# Mutating a nanobody against a Halorubrum SCP domain

An acidic protein surface is an awkward thing to bind. Its carboxylates are comfortable in water, and a partner that covers them has to make up for the water it displaces. The SCP domain-containing protein from Halorubrum sp. 48-1-W poses this problem with a largely helical site, where glutamates lie among aromatic and aliphatic side chains.

Target sequence, possibly one domain of the protein: MTASVGAVMNRRSALVVGATALAGCLAEADRGHQPREAEAEAHELINDARTEAGVAPVDVTDALTSAAREHSRDMLAREYYSHTTPEGDDASDRAGCSAGEILHRGEAGRMKNEGGDGVWYTYRPEELAGYVVEGWTLSSRHREILEAPRWQGVGVGVAIGDDDRFFATAVFC

Starting nanobody (VHH): QVQLVESGGGLVQVGGSLRLSCVVSGSIFSTLIIGWYRQAPGKRREMVADITHRGRTYYAGSVKGRFTISRDNAKKTSYLQMNNVKPEDTGVYYCRLGYIKDYWGQGTQVTVSS

Predicted structure:
């Protein structure tokens, strides 16, 4: 999402640690989350995994994308992690078809190894998408859904909160 | 067993060039992101460059325009071409495969001397 287009007012240049960070020069780094771009990259990675498995690629549809985005946003907003909403609606209800669904959650833009071990970023759309799709392919249950030959379409929805929590949904029909 | 083996490090003069290689075995390669990271003495390990399975590249600002990452899926190998090297490029260079299993190589030392 390019919601940060308007006037560029603030940028946080670094995560500040230690006493020197208190000199009043703390700046919020511009994390610039791009969930729409991550959705598109995830679709490409899904089709790469399907092609590697010898099955046909799936096309993005607006209906499945809307269903996936809605679910990811709902899980973020209402703080649950399930194929089923609190009201009992499942992926097929949201998609309007006999759907398959896979889910992922995590924290975007994670700093690791501050003591010199390294820095991990998932703010770039290709990193977030790679992290999500890798998780799906490492789980045999998720991979089975992702690579099932019966699907013709897919929608990917990514929701990222102000605290960098994210939810990702892929819905297949 | 997944193994990542870096090679090509060594001593290089300021302004010179080096080419690093990372050969991967024991894992699928073509659908995973591969990246290069470096750790300078007394500093934290930092990202240098990533290349996605589709060949899309990303670079740290400090190396953009001087370094080029590439991959050869048939050989399960990534390359980092380092041109116009600077003293601050000194460090141990590591390759990384994937995000979740987090496979790393042993590293190869690059030392830039004046």
């Amino acid at each position: 999402m390019t919601a940060s287009v308007g006037a560029v007012m603030n940028r946080r240049s670094a995560l500040v640690v230690g006493a020197t960070a208190l000199a009043g020069c703390l700046a919020e780094a511009d994390r610039g989350h791009q969930p729409r771009e991550a959705e598109a990259e995830a679709h490409e990675l899904i089709n790469d995994a399907r092609t590697e498995a010898g099955v046909a690629p799936v096309d993005v549809t607006d209906a499945l994308t809307s269903a996936a985005r809605e679910h990811s946003r709902d899980m973020l907003a209402r703080e649950y992690y399930s194929h089923t909403t609190p009201e009992g609606d499942d992926a097929s209800d949201r998609a309007g078809c006999s759907a398959g669904e896979i889910l992922h959650r995590g924290e975007a833009g994670r700093m690791k190894n501050e003591g010199g071990d390294g820095v991990w970023y998932t703010y770039r759309p290709e990193e977030l998408a790679g992290y999500v799709v890798e998780g799906w392919t490492l789980s045999s249950r998720h991979r089975e859904i992702l690579e099932a030959p019966r699907w013709q379409g897919v929608g990917v929805g990514v929701a990222i909160g102000d605290d960098d929590r994210f939810f990702a949904t892929a819905v297949f029909c | 067993q997944v193994q990542l083996v870096e090679s090509g490090g060594g001593l290089v003069q300021v302004g010179g060039s080096l080419r690093l290689s990372c050969v991967v075995s024991g894992s699928i390669f073509s659908t995973l992101i591969i990246g290069w990271y470096r750790q300078a003495p007394g500093k934290r390990r930092e990202m240098v460059a990533d290349i996605t399975h589709r060949g899309r590249t990303y670079y740290a600002g400090s190396v953009k325009g001087r370094f080029t990452i590439s991959r050869d899926n048939a050989k399960k190998t990534s390359y980092l071409q380092m041109n116009n090297v600077k003293p601050e490029d000194t460090g141990v260079y590591y390759c990384r495969l994937g995000y979740i299993k987090d496979y790393w190589g042993q590293g190869t030392q690059v030392t830039v001397s004046s």

Numbering runs sequentially along each chain and follows no antibody scheme. All structures and effects described here are computed predictions, and none is measured. Each mutant is built on the best design so far, called the baseline, and compared with it.

## 1. Ser30 to Asp

Ser30 sits in CDR1 of the starting nanobody, which has no reliably modelled binding position and so no assignable contacts. The Asp30 mutant's affinity is estimated to be lower than the baseline's. Its placement is also uncertain, so contacts cannot explain the drop, though extra negative charge may be unwelcome on an acidic surface.

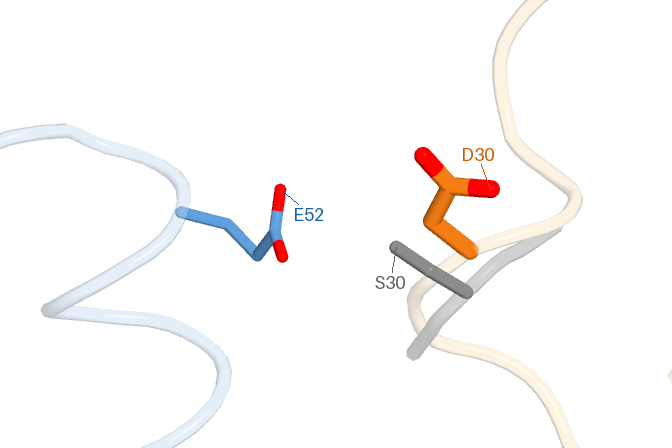
Ser30 to Asp near target Glu52, with the old side chain gray, the new one orange and target residues blue. Dashes in these pictures mark polar contacts in a single prediction; the text goes by what most predictions agree on, which may be fewer bonds.

## 2. Ile28 to Leu

Ile28, also in CDR1, likewise has no defined partner. Changing it to Leu tends to improve predicted binding. The nanobody now settles into a credible pose, with Leu28 against target Glu52 and Thr137. The two residues are isomers, so shape is the likely cause: Leu branches farther from the backbone and may fit the surface more easily. Leu28 joins the baseline.

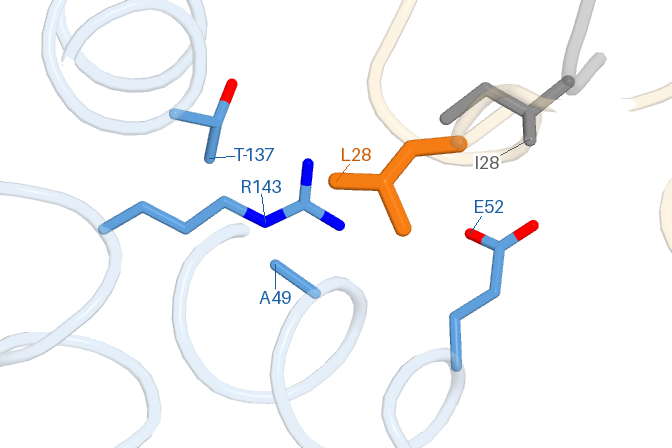
Ile28 to Leu, with target Ala49, Glu52, Thr137 and Arg143.

## 3. Arg54 to Leu

Arg54 in CDR2 lies against target Glu41 and Glu126 and forms a salt bridge with Glu41. The change to Leu seems to hurt modelled binding, and the pose becomes uncertain. A hydrocarbon side chain offers these carboxylates neither charge nor hydrogen bonds, which probably accounts for the loss.

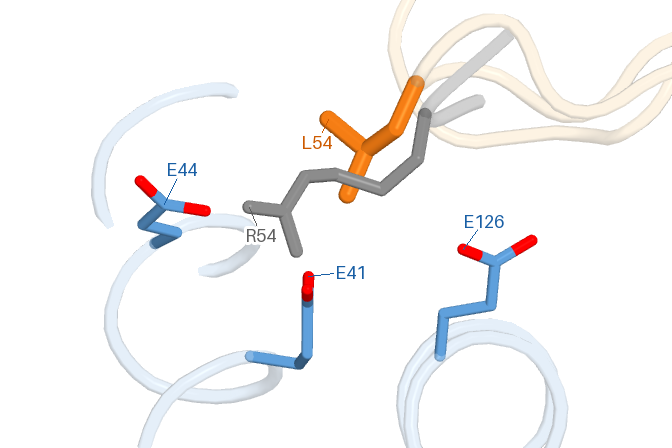
Arg54 to Leu, with the mutant laid onto the earlier pose beside target Glu41, Glu44 and Glu126.

## 4. Tyr99 to Leu

Tyr99 in CDR3 rests on Glu127, Gly130 and Tyr131 of a target helix, and its backbone hydrogen-bonds to Glu134. Predicted affinity with Leu here stands below that of the baseline. No dependable pose remains. Glycine leaves an open patch on a helix, which a flat ring may cover better than a branched chain does.

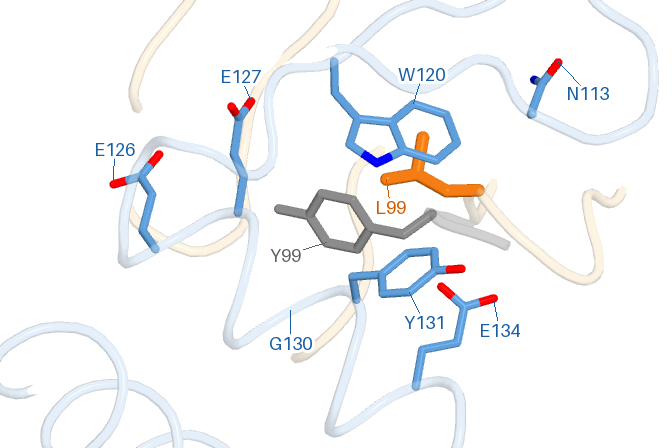
Tyr99 to Leu, with the mutant laid onto the earlier pose near target Glu127, Gly130, Tyr131 and Glu134.

## 5. Tyr99 to Arg

Arg now replaces the same ring, taking away its packing on target Glu127, Gly130 and Tyr131. This mutation is expected to lower affinity, and the model cannot place the mutant with confidence. Despite the nearby glutamates, a flexible cation apparently cannot stand in for a rigid aromatic face.

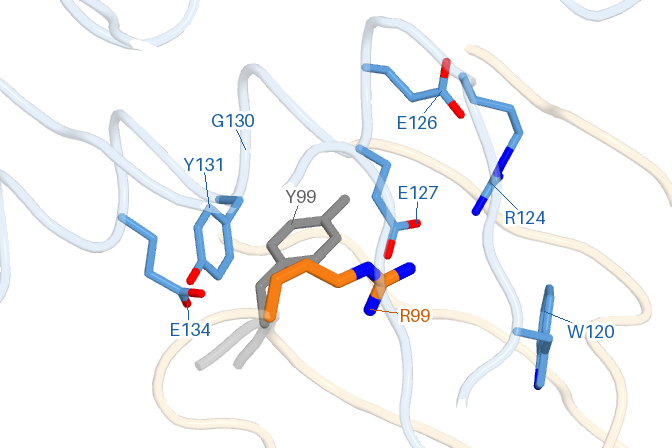
Tyr99 to Arg, with target Glu126, Glu127, Gly130, Tyr131 and Glu134.

## 6. Ile100 to Gly

Ile100 in CDR3 contacts target Tyr131, Glu134 and Leu138, and its backbone also hydrogen-bonds to Glu134. In this binder, Gly100 sharply reduces computed binding and leaves the pose unresolved. Removing the side chain gives up hydrophobic contact and probably loosens the backbone that meets Glu134.

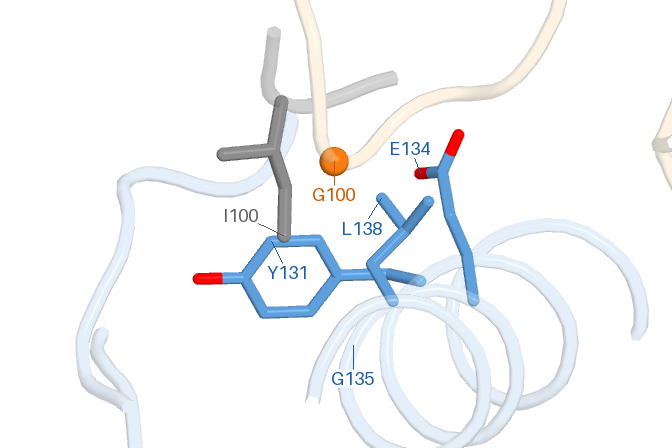
Ile100 to Gly, with target Tyr131, Glu134, Gly135 and Leu138.

## 7. Tyr99 to Ile

This mutant swaps the ring lying over target Gly130 and Tyr131 for a β-branched aliphatic group. Its affinity is estimated to be lower than the baseline's, and it has no settled position on the target. Together with Leu99, this suggests that hydrophobicity alone is not enough here.

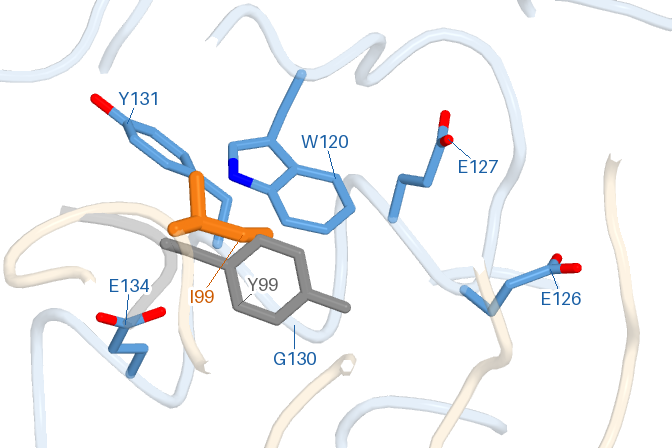
Tyr99 to Ile, with target Trp120, Glu127, Gly130, Tyr131 and Glu134.

## 8. Tyr99 to Asn

Consider a small amide in place of the tyrosine that spans target Glu127, Gly130 and Tyr131. Asn99 tends to worsen predicted binding severely, again without a trustworthy pose. Being both short and polar, it probably preserves even less packing than Leu, Ile or Arg.

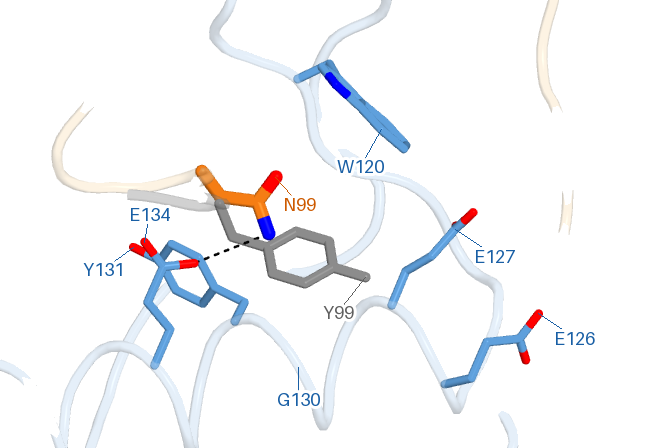
Tyr99 to Asn, with target Glu127, Gly130, Tyr131 and Glu134.

## 9. Leu28 to Thr and Tyr99 to Gly

In the baseline, Leu28 touches target Glu52 and Thr137, while Tyr99 covers the helix around Gly130. The double change seems to hurt modelled binding badly, and the docking becomes unreliable. Both CDR1 and CDR3 plausibly lose packing surface, but the damage cannot be divided between the mutations.

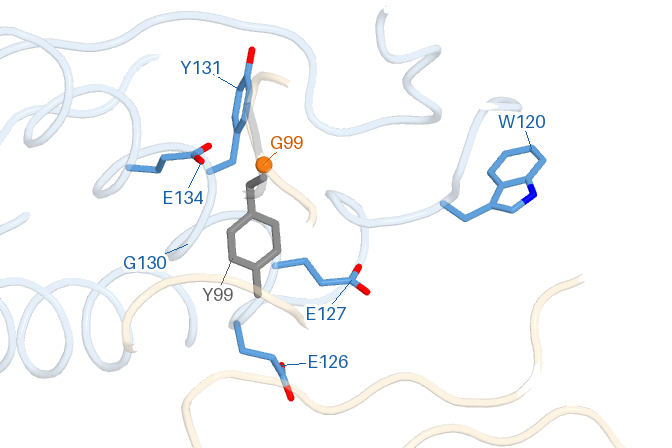
Tyr99 to Gly, with target Glu127, Gly130, Tyr131 and Glu134.

## 10. Tyr103 to Thr

Tyr103, at the end of CDR3, only grazes target Leu138. Predicted affinity with Thr103 stands far below that of the baseline, and the pose is no longer well defined. So faint a contact does not explain so large a loss. The ring may instead support the shape of its own loop.

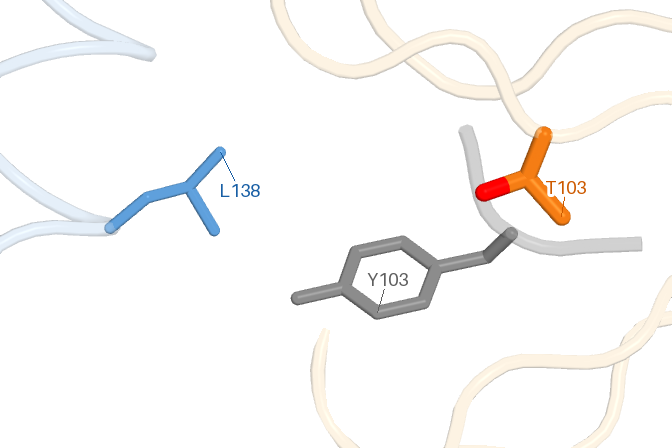
Tyr103 to Thr, with target Leu138.

## 11. Asp102 to Trp

Asp102 in CDR3 touches and hydrogen-bonds to Asn113 in a target loop. Trp at this position is expected to raise affinity substantially. The pose shifts, Trp102 lies against target Asn113 and Gly118, and binder Lys101 gains contact with target Glu114. A broad indole on the loop seems worth more than the lost hydrogen bond, and shedding a negative charge may also help. Trp102 joins Leu28 in the baseline.

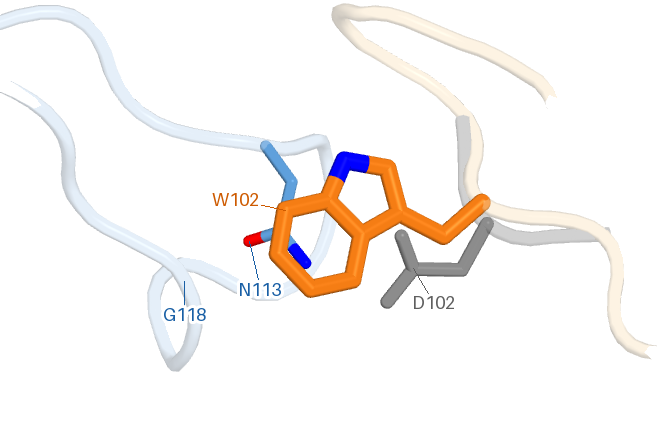
Asp102 to Trp, with the old binder laid onto the new pose beside target Asn113 and Gly118.

## 12. Tyr99 to Phe and Ile100 to Phe

In the updated baseline, Tyr99 reaches target Trp120 as well as Glu127, Gly130 and Tyr131. Ile100 contacts Tyr131, Glu134 and Leu138, and makes a main-chain hydrogen bond with Glu114. In this binder, the pair of mutations reduces computed binding.

Phe99 keeps the helix contacts but loses Trp120. Phe100 adds target His104 and Gly135 but loses the Glu114 bond. As the pose shifts, binder Leu28 leaves target Thr137, and binder Phe29 and Ser30 lose hydrogen bonds to target Glu52. These losses may outweigh the new packing, though neither mutation can be blamed alone.

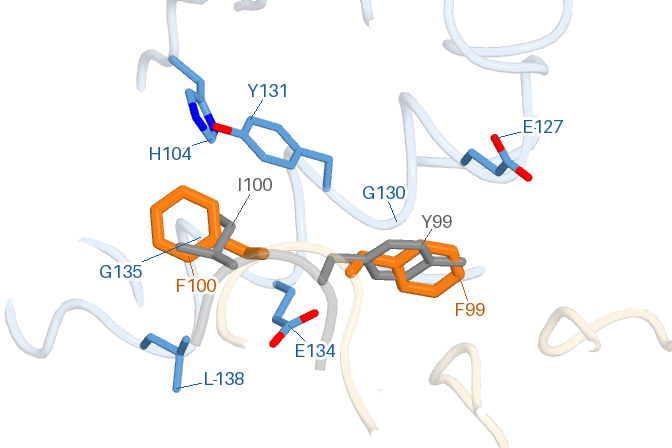
Tyr99 to Phe and Ile100 to Phe, with target His104, Glu127, Gly130, Tyr131, Glu134, Gly135 and Leu138.

## 13. Phe29 to Asn and Trp102 to Tyr

Phe29 in CDR1 hydrogen-bonds through its backbone to target Glu52, and Trp102 rests on Asn113 and Gly118. The double mutant's affinity is estimated to be much lower than the baseline's, with no convincing pose. Tyr may cover the target loop less fully, or losing Phe29 may unsettle CDR1; this mutant cannot separate the two.

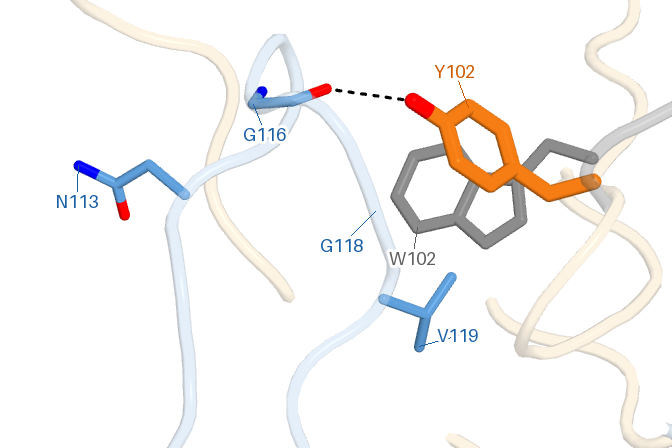
Trp102 to Tyr, with target Asn113, Gly116, Gly118 and Val119.

## 14. Thr52 to Ser and Tyr58 to Leu

Both of these CDR2 residues touch target Glu127, and Tyr58 also contacts and hydrogen-bonds to Arg124. Mutating them together tends to worsen predicted binding. Ser52 finds a hydrogen bond to target Glu126, but Leu58 makes no lasting contact, and the CDR1 hydrogen bonds to target Glu52 disappear. Losing the tyrosine's reach and hydroxyl is a plausible cause, although it is not tested alone.

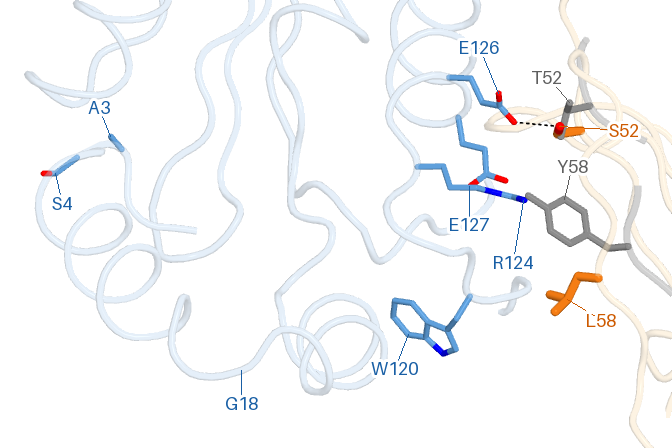
Thr52 to Ser and Tyr58 to Leu, with target Trp120, Arg124, Glu126 and Glu127.

## 15. Arg56 to Tyr and Ile100 to Tyr

Arg56 in CDR2 forms a salt bridge with target Glu126 but sits close to the like charge of Arg124. Ile100 lies on Tyr131, Glu134 and Leu138, with backbone bonds to Glu114 and Glu134. The double change seems to help modelled binding greatly.

Tyr56 lies against Arg124, giving up the salt bridge but presumably relieving the repulsion. Tyr100 leaves Leu138, adds packing on His104, Glu114 and Gly135, and keeps both backbone bonds, which Phe100 does not manage in mutant 12. The pose shifts: binder Leu28 trades target Thr137 for Asp48, and CDR1 loses its hydrogen bonds to target Glu52, so those bonds appear dispensable. Either tyrosine or both may drive the gain, and both join the baseline.

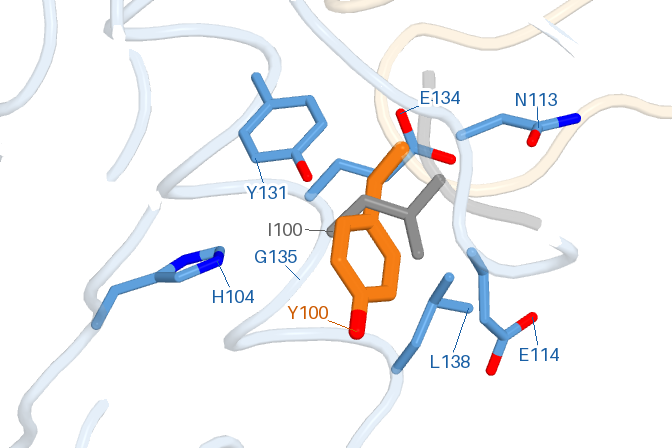
Ile100 to Tyr, with target His104, Glu114, Tyr131, Glu134, Gly135 and Leu138.

## 16. Arg54 to His

Arg54 still touches target Glu126 and pairs with Glu41. Predicted affinity with His54 stands below that of the baseline. His54 keeps only the Glu126 contact. In the shifted pose, binder Ile33, Asp50 and Tyr58 meet target Trp120, while Leu28 loses Asp48 and Thr52 loses its packing and hydrogen bond with Glu126. Like Leu, the shorter and mostly neutral His probably cannot replace the salt bridge.

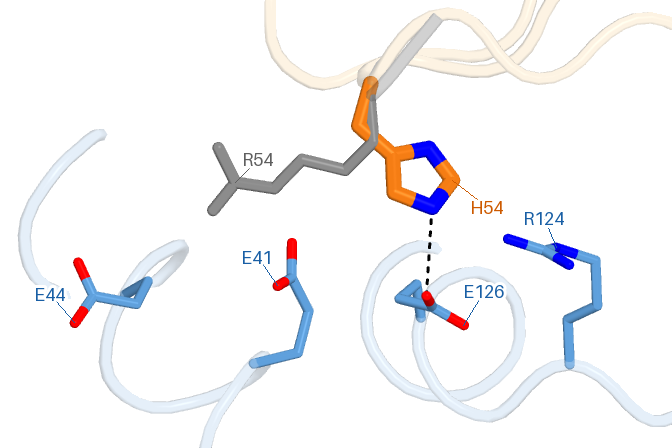
Arg54 to His, with target Glu41, Glu44, Arg124 and Glu126.

## What the predictions favor

The best design is mutant 15, which carries Ile28 to Leu, Arg56 to Tyr, Ile100 to Tyr and Asp102 to Trp. It has a confidently modelled interface and is predicted to bind far better than the starting nanobody.

Final sequence: QVQLVESGGGLVQVGGSLRLSCVVSGSLFSTLIIGWYRQAPGKRREMVADITHRGYTYYAGSVKGRFTISRDNAKKTSYLQMNNVKPEDTGVYYCRLGYYKWYWGQGTQVTVSS

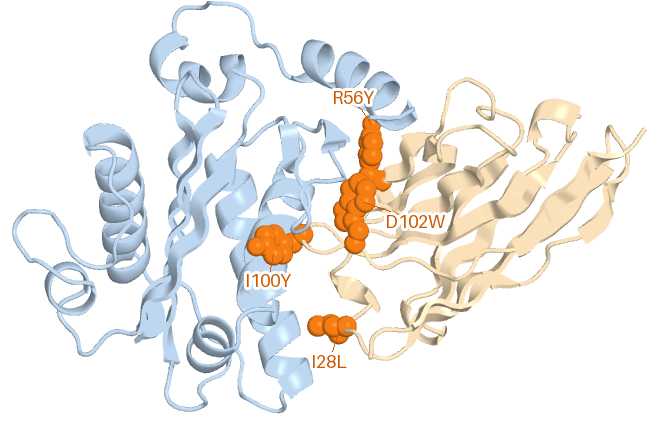
The final complex, with the target pale blue, the binder pale orange and side chains that differ from the start as orange spheres.

The predictions favor an aromatic CDR3. Binder Tyr99 covers the target helix at Gly130 and Tyr131, Tyr100 reaches His104 and Gly135, and Trp102 lies over Asn113, Gly118 and Trp120. The backbone of residues 99 to 101 hydrogen-bonds to target Glu134. Tyr103 is worth keeping despite its minimal contact.

In CDR2, the models favor matching charge to its local surroundings. Arg54 pairs with target Glu41, supported by hydrogen bonds from His53 to Glu41, Thr52 to Glu126 and Tyr58 to Glu127. Beside target Arg124, the best design has a neutral Tyr56, though its benefit is seen only together with Tyr100. In CDR1, Leu is preferred to Ile at position 28 and rests on target Asp48 and Glu52.

The changes to avoid, on these predictions, are non-aromatic residues at 99, glycine at 100, threonine at 103, loss of the cation at 54, and aspartate at 30 or 102. Acidic as it is, this target appears to want mainly broad ring packing, with positive charge placed where it meets a carboxylate directly.